# Fitting a minibinder to a CULT domain

Let's begin with the surface the binder covers: a patch of beta strands bordered by loops, on a CULT domain-containing protein from a Leptospiraceae bacterium. An 80-residue minibinder lays its second and third helices across it.

The target sequence: MRLIPLAEQKPGSEYPDAVRELLRSRNTKLRDAEETRELHQKERSEYAPWLVCARCAEPITMPENACSVDGRHRHICTNPQGITFEIGCFTQAPGVQTVGPEIIEHTWFAHYAWRIALCSRCHTHLGWCYTQERSADTDTLTKFAGLILNRLRAGNMPGSFS

The starting binder: MSEIEKQFEELLSQLREAAKRKREEGLKPYLDDLADEFEFQGSGLAIYVLKEGKNSEEAKAKAKEFLEAMEKLVKEILSQ

Predicted complex (target, then binder):
Amino acid sequence: MRLIPLAEQKPGSEYPDAVRELLRSRNTKLRDAEETRELHQKERSEYAPWLVCARCAEPITMPENACSVDGRHRHICTNPQGITFEIGCFTQAPGVQTVGPEIIEHTWFAHYAWRIALCSRCHTHLGWCYTQERSADTDTLTKFAGLILNRLRAGNMPGSFS
Amino acid sequence: MSEIEKQFEELLSQLREAAKRKREEGLKPYLDDLADEFEFQGSGLAIYVLKEGKNSEEAKAKAKEFLEAMEKLVKEILSQ
């Protein structure tokens, strides 16, 4: 039985939900401090915005990869140990590495087997990569990443100019 | 399967010992999170094996994949 605070219970359609605010934190800073955009854009023409590992800043995925699974981008899931995660769904997450075999047991997404997804650089557990089991449904994604949103933050690709 | 379980327990012990050292150094215990997830994946694998009702070839292959992936990762982490 789940009780949700009033402000967080509003659908994400009218005003920023938690996912949009996480993905927009850089845009909000740009909006608040927008004066030298021209110079900033010129110096940043080779960068694309990233969601990075909150621990080590490794680029994990891009906001453009956000997708919906079972009609939602954001899911609140609880594992058998009682630990609850808020995950966002992404079509790909090149900054993670997967570990272990595909396992259907304990999955939160029917017909999707999961594998552990770690930050490729620092091995922080960032979520799970899901693969559809044996063409269960042609109307759904073949695979996606479910990433723990509070273990990501907005950032630029590290190491481009270091 | 008994040899697989022994190898898993050894790898998990190595990972948890590394996590203990990182905590003693004042670093965040990210390796504890990793060790917990490996244990969880092993639990799911064990349920899969029970559903097969015996040591099927598919169950053996999945268990080998699990151990190989875990061993590779533990070696990578310990070499850093």
């Amino acid at each position: 039985m789940r009780l949700i605070p009033l402000a967080e219970q509003k659908p994400g359609s009218e005003y920023p939900d938690a996912v949009r605010e996480l993905l927009r934190s850089r845009n909000t800073k740009l909006r608040d401090a927008e004066e030298t955009r021209e110079l900033h854009q010129k110096e940043r023409s080779e960068y694309a915005p990233w969601l990075v590992c909150a621990r080590c800043a490794e680029p994990i995925t891009m906001p453009e990869n956000a997708c919906s699974v079972d009609g939602r981008h954001r899911h609140i899931c609880t594992n058998p140990q009682g630990i609850t995660f808020e995950i966002g769904c992404f079509t790909q997450a090149p900054g993670v590495q997967t570990v272990g075999p595909e396992i259907i047991e304990h999955t939160w997404f029917a017909h999707y087997a999961w594998r552990i997804a770690l930050c490729s650089r620092c091995h922080t557990h960032l979520g799970w990569c899901y693969t559809q089991e044996r063409s269960a449904d042609t109307d759904t994604l073949t695979k996606f990443a479910g990433l723990i949103l509070n273990r990501l933050r907005a950032g630029n690709m590290p190491g481009s100019f270091s | 399967m008994s040899e697989i379980e022994k190898q898993f327990e050894e790898l998990l012990s190595q990972l948890r010992e590394a996590a203990k050292r990182k905590r003693e150094e004042g670093l965040k215990p990210y390796l504890d999170d990793l060790a917990d997830e490996f244990e969880f994946q092993g639990s799911g694998l064990a349920i899969y094996v029970l559903k097969e009702g015996k040591n099927s070839e598919e169950a053996k292959a999945k268990a080998k994949e699990f151990l190989e992936a875990m061993e590779k990762l533990v070696k990578e982490i310990l070499s850093q």

Every structure and binding outcome here is computed, and none is measured. We compare each variant with the parent sequence, meaning the best design so far.

## 1. F40I

With F40I, in helix 2, the binder is predicted to bind more tightly. Phenylalanine lies against the target's Asn79, Pro80, His106 and Trp114; isoleucine trades His106 for Gln81. A compact, branched side chain may suit this loop edge better than a ring. This becomes the parent sequence.

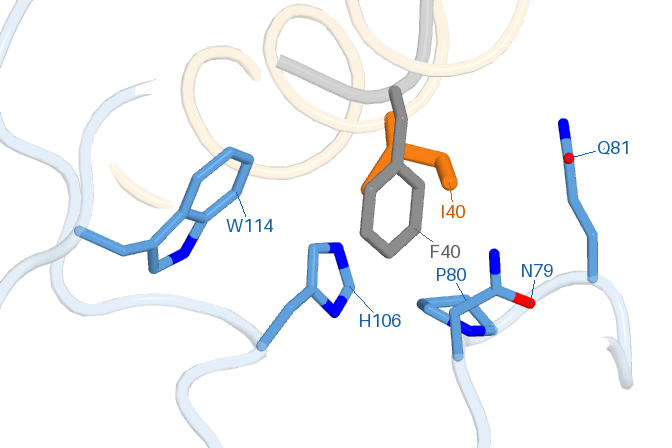
F40I near target Asn79, Pro80, Gln81, His106 and Trp114, with the old side chain gray, the new one orange and target residues blue. Dashes in these pictures mark polar contacts in a single prediction; the discussion ignores those that don't recur across predictions.

## 2. D33E, D36N, G44A

Together, D33E, D36N and G44A in helix 2 give tighter predicted binding. Position 33 keeps its salt bridge to target Arg151, and position 36 still grazes Gln81. Ala44 adds a light touch on target Trp114, while Ile40 loses it. Alanine may steady the helix, but no mutation can take sole credit. We keep all three.

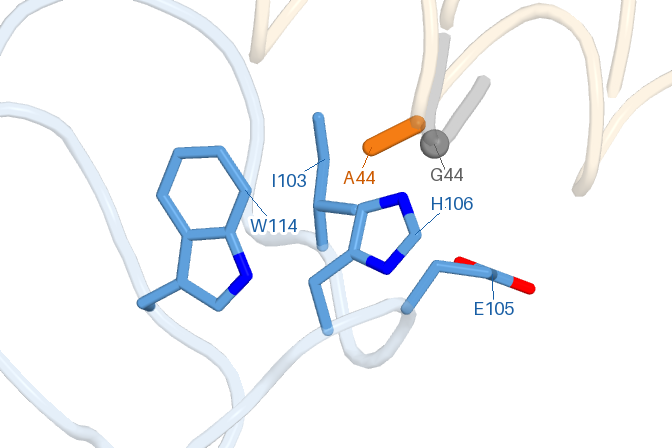
G44A beside target Ile103, Glu105, His106 and Trp114.

## 3. K28N, A69D, L78K

The variant with K28N, A69D and L78K is predicted to bind far more weakly, and has no reliable pose. Beforehand, the binder's loop residue Lys28 and helix 3 residue Leu78 make no lasting target contact, while Ala69 only brushes target Val99 and Gly100. Those contacts don't explain the loss.

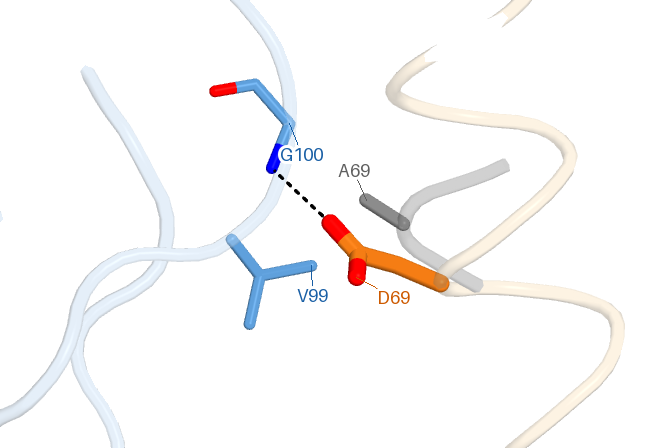
A69D beside target Val99 and Gly100.

## 4. Q41R, K62E, E65Q

Predicted binding is much weaker with Q41R, K62E and E65Q, and the pose becomes uncertain. In the parent sequence, Gln41 of helix 2 hydrogen-bonds to the backbone of target Pro101 and rests against Ile103, Trp114 and Ile116. From helix 3, Lys62 and Glu65 touch Pro101, with Lys62 also bonding to Glu102's backbone. Arginine may crowd the site, and Glu62 cannot donate that bond.

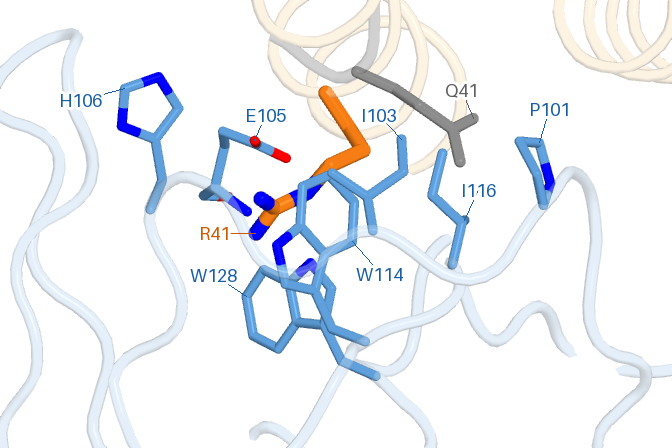
Q41R laid onto the parent's pose, among target Pro101, Ile103, Trp114 and Ile116.

## 5. Y30W, E37M, K62Y

Combine Y30W, E37M and K62Y, and the design is predicted to bind much more weakly. In helix 2, Trp30 gains a hydrogen bond to the backbone of target Cys122, but Met37 gives up glutamate's bond to target Trp128. Tyr62 also loses the bond to Glu102. The polar contacts lost may outweigh the one gained.

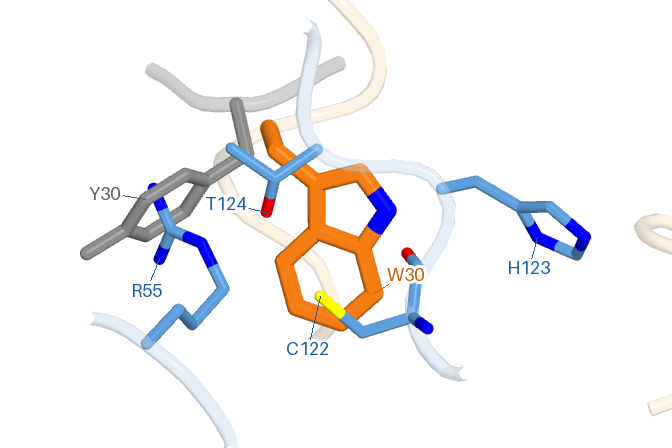
Y30W near target Arg55, Cys122, His123 and Thr124.

## 6. F66Y

F66Y, in helix 3, is predicted to bind more weakly. Either ring sits against target Pro101, though the binder's Phe38 now loses target Ile116. Perhaps the added hydroxyl disturbs the packing between the helices.

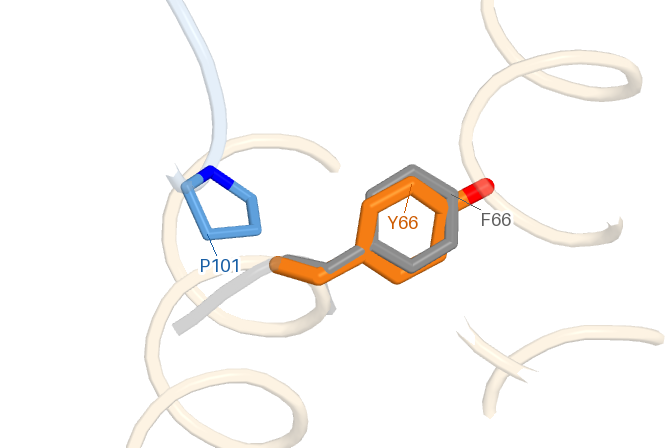
F66Y against target Pro101.

## 7. Y30D, E37Q, K62I

For Y30D, E37Q and K62I, the prediction is far weaker binding. Tyr30 rests on target Arg55 and Thr124, whereas aspartate scarcely reaches Arg55. Gln37 stays against target His125 without bonding to Trp128, and Ile62 leaves the interface. Several anchors loosen together, so we can't single one out.

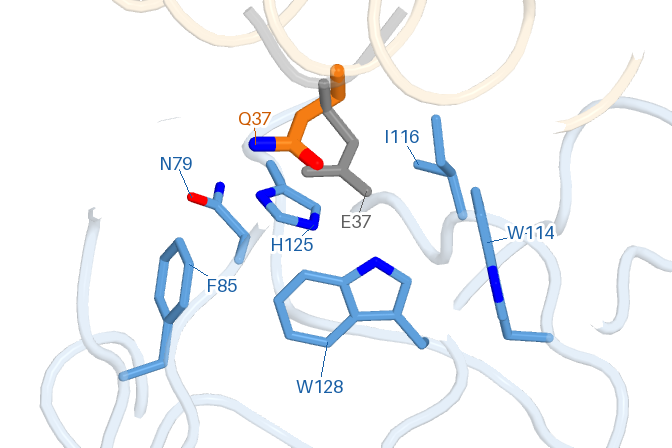
E37Q among target Ile116, His125 and Trp128.

## 8. Y30N, E33Q, L73F

Y30N, E33Q and L73F are together predicted to bind far more weakly. Asn30 loses tyrosine's contacts, and neutral Gln33 cannot form the salt bridge to target Arg151. On helix 3, Phe73 keeps target His123 but loses Leu118, perhaps because the ring fits less well than leucine.

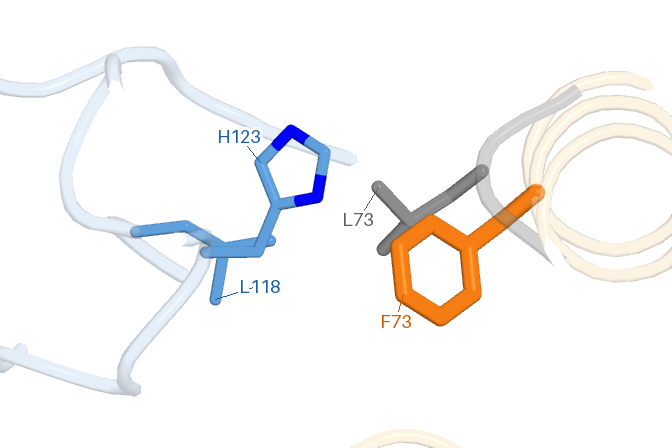
L73F beside target Leu118 and His123.

## 9. K28N, A69D, L73V

With K28N, A69D and L73V, the design is predicted to bind more tightly. The binder's Asn28 now hydrogen-bonds to target Arg55, and Asp69 to the backbone of target Gly100. Val73 keeps Leu118 and exchanges His123 for Val99, placing it between two hydrophobic strand residues.

Notice that variant 3 shares two of these mutations. So L78K may have done the damage there, perhaps by upsetting the binder's fold, or Val73 may be needed to accommodate the others. All three enter the parent sequence.

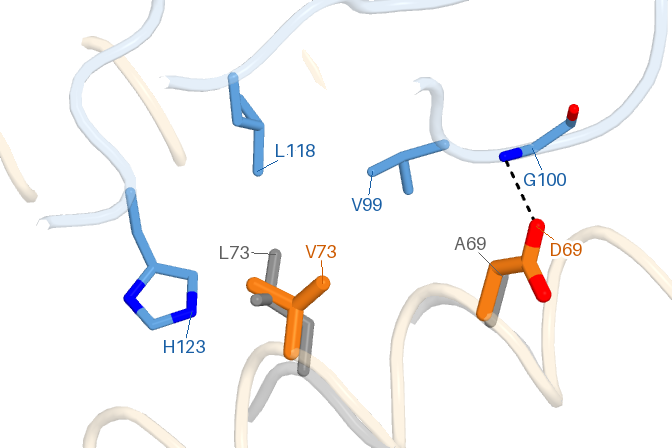
L73V and A69D near target Val99, Gly100, Leu118 and His123.

## 10. S43K, Y48F, L50A

S43K, Y48F and L50A, all in helix 2, leave predicted binding about the same. Position 43 loses a faint touch on target His106, position 48 eases away from Glu105, and position 50 has no lasting contact either way. These seem peripheral, and the parent sequence stands.

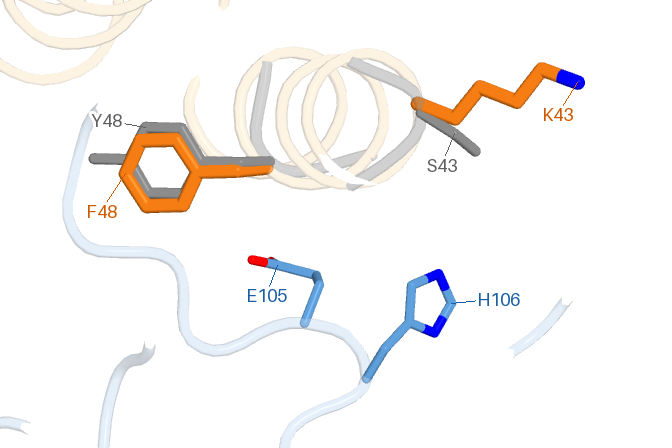
Y48F and S43K near target Glu105 and His106.

## 11. F38V, I40Y, E65D

Much weaker binding is predicted for F38V, I40Y and E65D. In helix 2, Phe38 covers target Val99 and Ile116, and valine reaches neither. Tyr40 loses target Asn79, and the shorter Asp65 loses glutamate's salt bridge to target Arg115. The whole pose shifts, plausibly because hydrophobic support has gone.

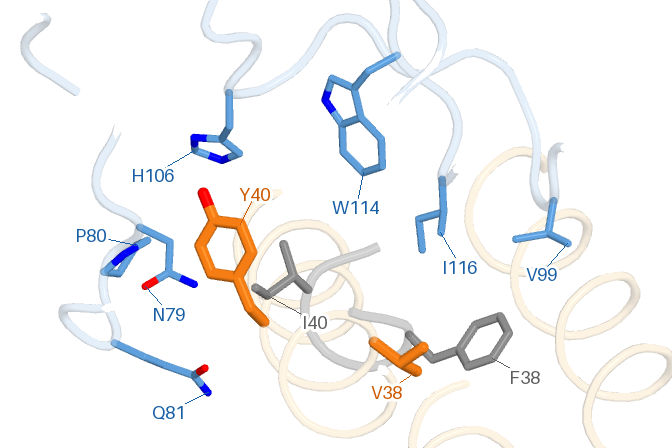
I40Y and F38V near target Asn79, Pro80, Gln81, Val99 and Ile116.

## 12. N28K, Y30D, I40A

The combination N28K, Y30D and I40A is predicted to bind much more weakly. Asp30 gains a salt bridge to target Arg55 and a hydrogen bond to Thr124. But Lys28 drops its bond to Arg55, and Ala40 loses target Asn79 and Pro80, only skimming Gln81. A new charge pair apparently cannot make up for those losses.

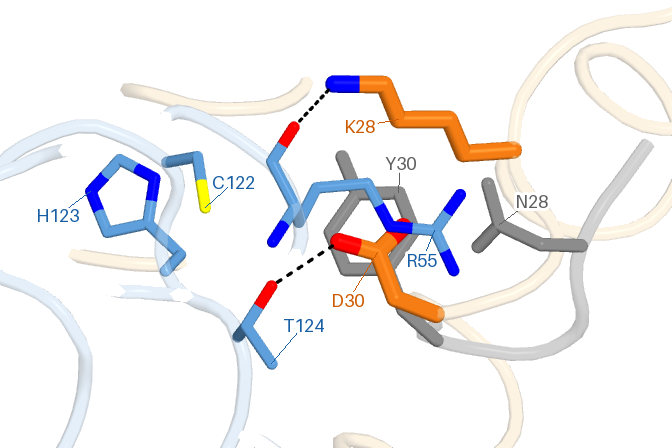
Y30D and N28K near target Arg55 and Thr124.

## 13. F38M

F38M alone makes predicted binding far weaker. Methionine keeps target Val99 but loses Ile116, and the binder's Ala44 and Ile47 lose contacts too. Hydrophobicity seems insufficient here: a broad, rigid ring probably spans the two strand residues better than a flexible chain.

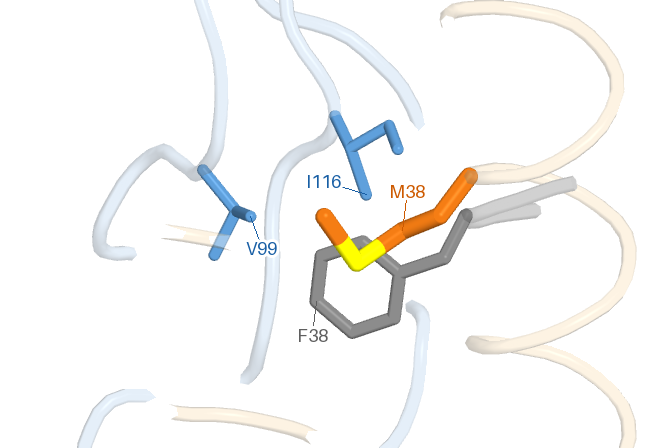
F38M beside target Val99 and Ile116.

## 14. Y48F

By itself, Y48F is predicted to bind about as tightly as the parent sequence. Both rings lie against target Glu105, so the hydroxyl appears dispensable. Tyrosine stays.

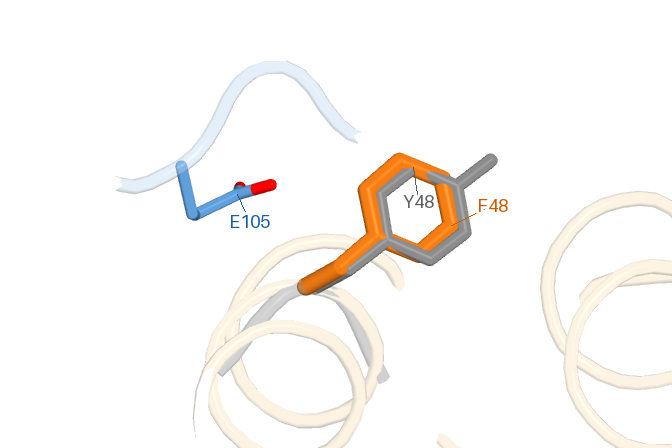
Y48F against target Glu105.

## 15. E37R, L45F, D69Y

A variant carrying E37R, L45F and D69Y is predicted to bind far more weakly, with no dependable pose. The parent's Glu37 and Asp69 hydrogen-bond to target Trp128 and Gly100, while Leu45 of helix 2 grazes Ile103. All three replacements are larger, and arginine cannot accept tryptophan's hydrogen bond, so crowding and lost bonding are both plausible.

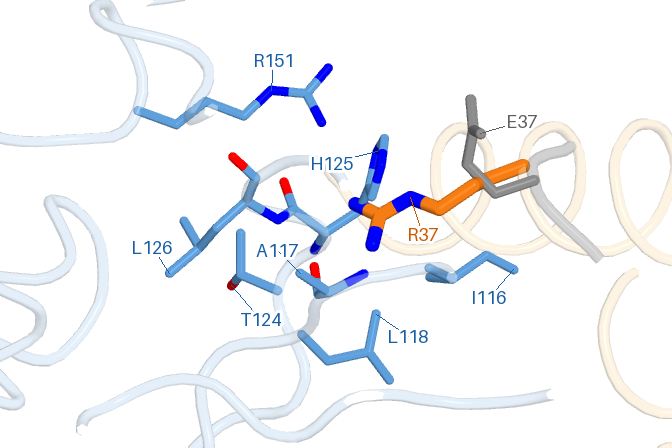
E37R laid onto the parent's pose, near target Ile116, Leu118, His125 and Arg151.

## 16. A44I

With A44I, predicted binding weakens sharply. Alanine fits against target Ile103 and Trp114, and isoleucine adds Glu105 and His106. Yet the binder's Gln41 loses its backbone hydrogen bond to target Val99, and Lys51 its salt bridge to Glu105. The extra bulk probably props the helix away from the surface.

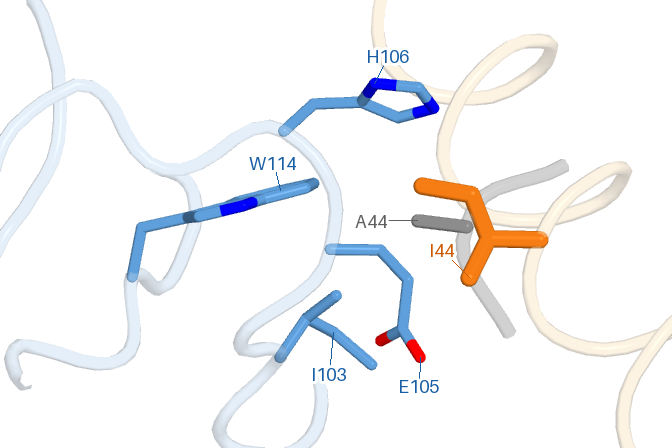
A44I among target Ile103, Glu105, His106 and Trp114.

## 17. L34A, E37I, E65L

L34A, E37I and E65L yield a design predicted to bind much more weakly. In helix 2, Ala34 only brushes target Leu118, which leucine covers. Ile37 and Leu65 keep their packing but lose the hydrogen bond to target Trp128 and the salt bridge to Arg115, respectively. Greasy side chains cannot supply either.

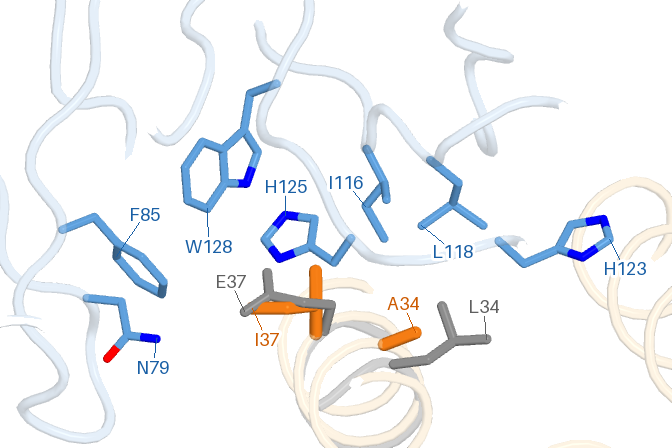
E37I and L34A near target Ile116, Leu118, His125 and Trp128.

## 18. E33D, E37Q, L45F

E33D, E37Q and L45F are predicted to bind more weakly. Asp33 holds target Arg151 and adds a hydrogen bond to His125, while Phe45 settles against Pro101 and Ile103. However, Gln37 again lacks the Trp128 bond, and the binder's Lys62 loses its bond to target Glu102, which may offset those gains.

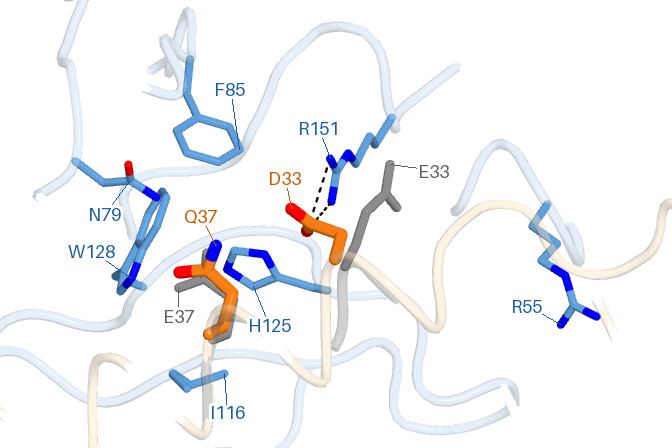
E37Q and E33D near target His125, Trp128 and Arg151.

## What this target wants

The best design is variant 9, carrying K28N, D33E, D36N, F40I, G44A, A69D and L73V. Its modelled interface is confident, and it is predicted to bind far more tightly than the starting binder.

Its sequence: MSEIEKQFEELLSQLREAAKRKREEGLNPYLDELANEFEIQGSALAIYVLKEGKNSEEAKAKAKEFLEDMEKVVKEILSQ

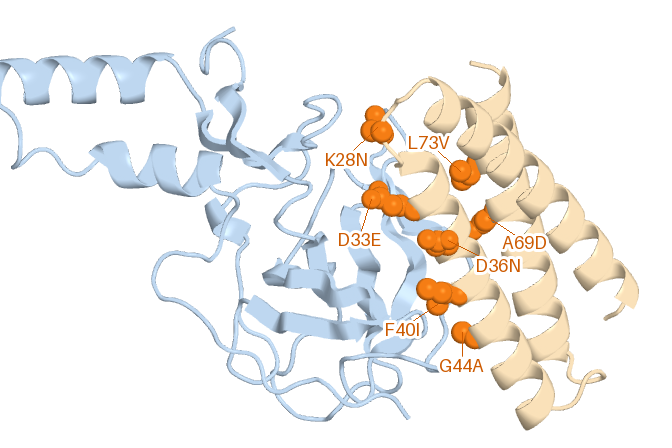
The final complex, target pale blue and binder pale orange, with side chains that differ from the start as orange spheres.

The predictions favor a closely fitted hydrophobic center. The binder's Phe38 spans target Val99 and Ile116, with Leu34 and Val73 covering Leu118. Position 40 suits a medium, branched side chain against target Pro80, position 44 a small one beside Trp114, and position 66 a plain phenyl ring against Pro101.

Around that center, they favor polar partners, though this evidence comes from combined mutations. The binder's Glu37 bonds to target Trp128, and every variant replacing it fares worse. Gln41, Lys62 and Asp69 bond to the target backbone from Val99 to Glu102. At the rim, Asn28 and Tyr30 meet target Arg55, while Glu33, Lys51 and Glu65 pair with target Arg151, Glu105 and Arg115.

The predictions argue against shrinking binder position 38, enlarging 44 beyond alanine, adding a hydroxyl at 66, or trading those polar anchors for extra packing.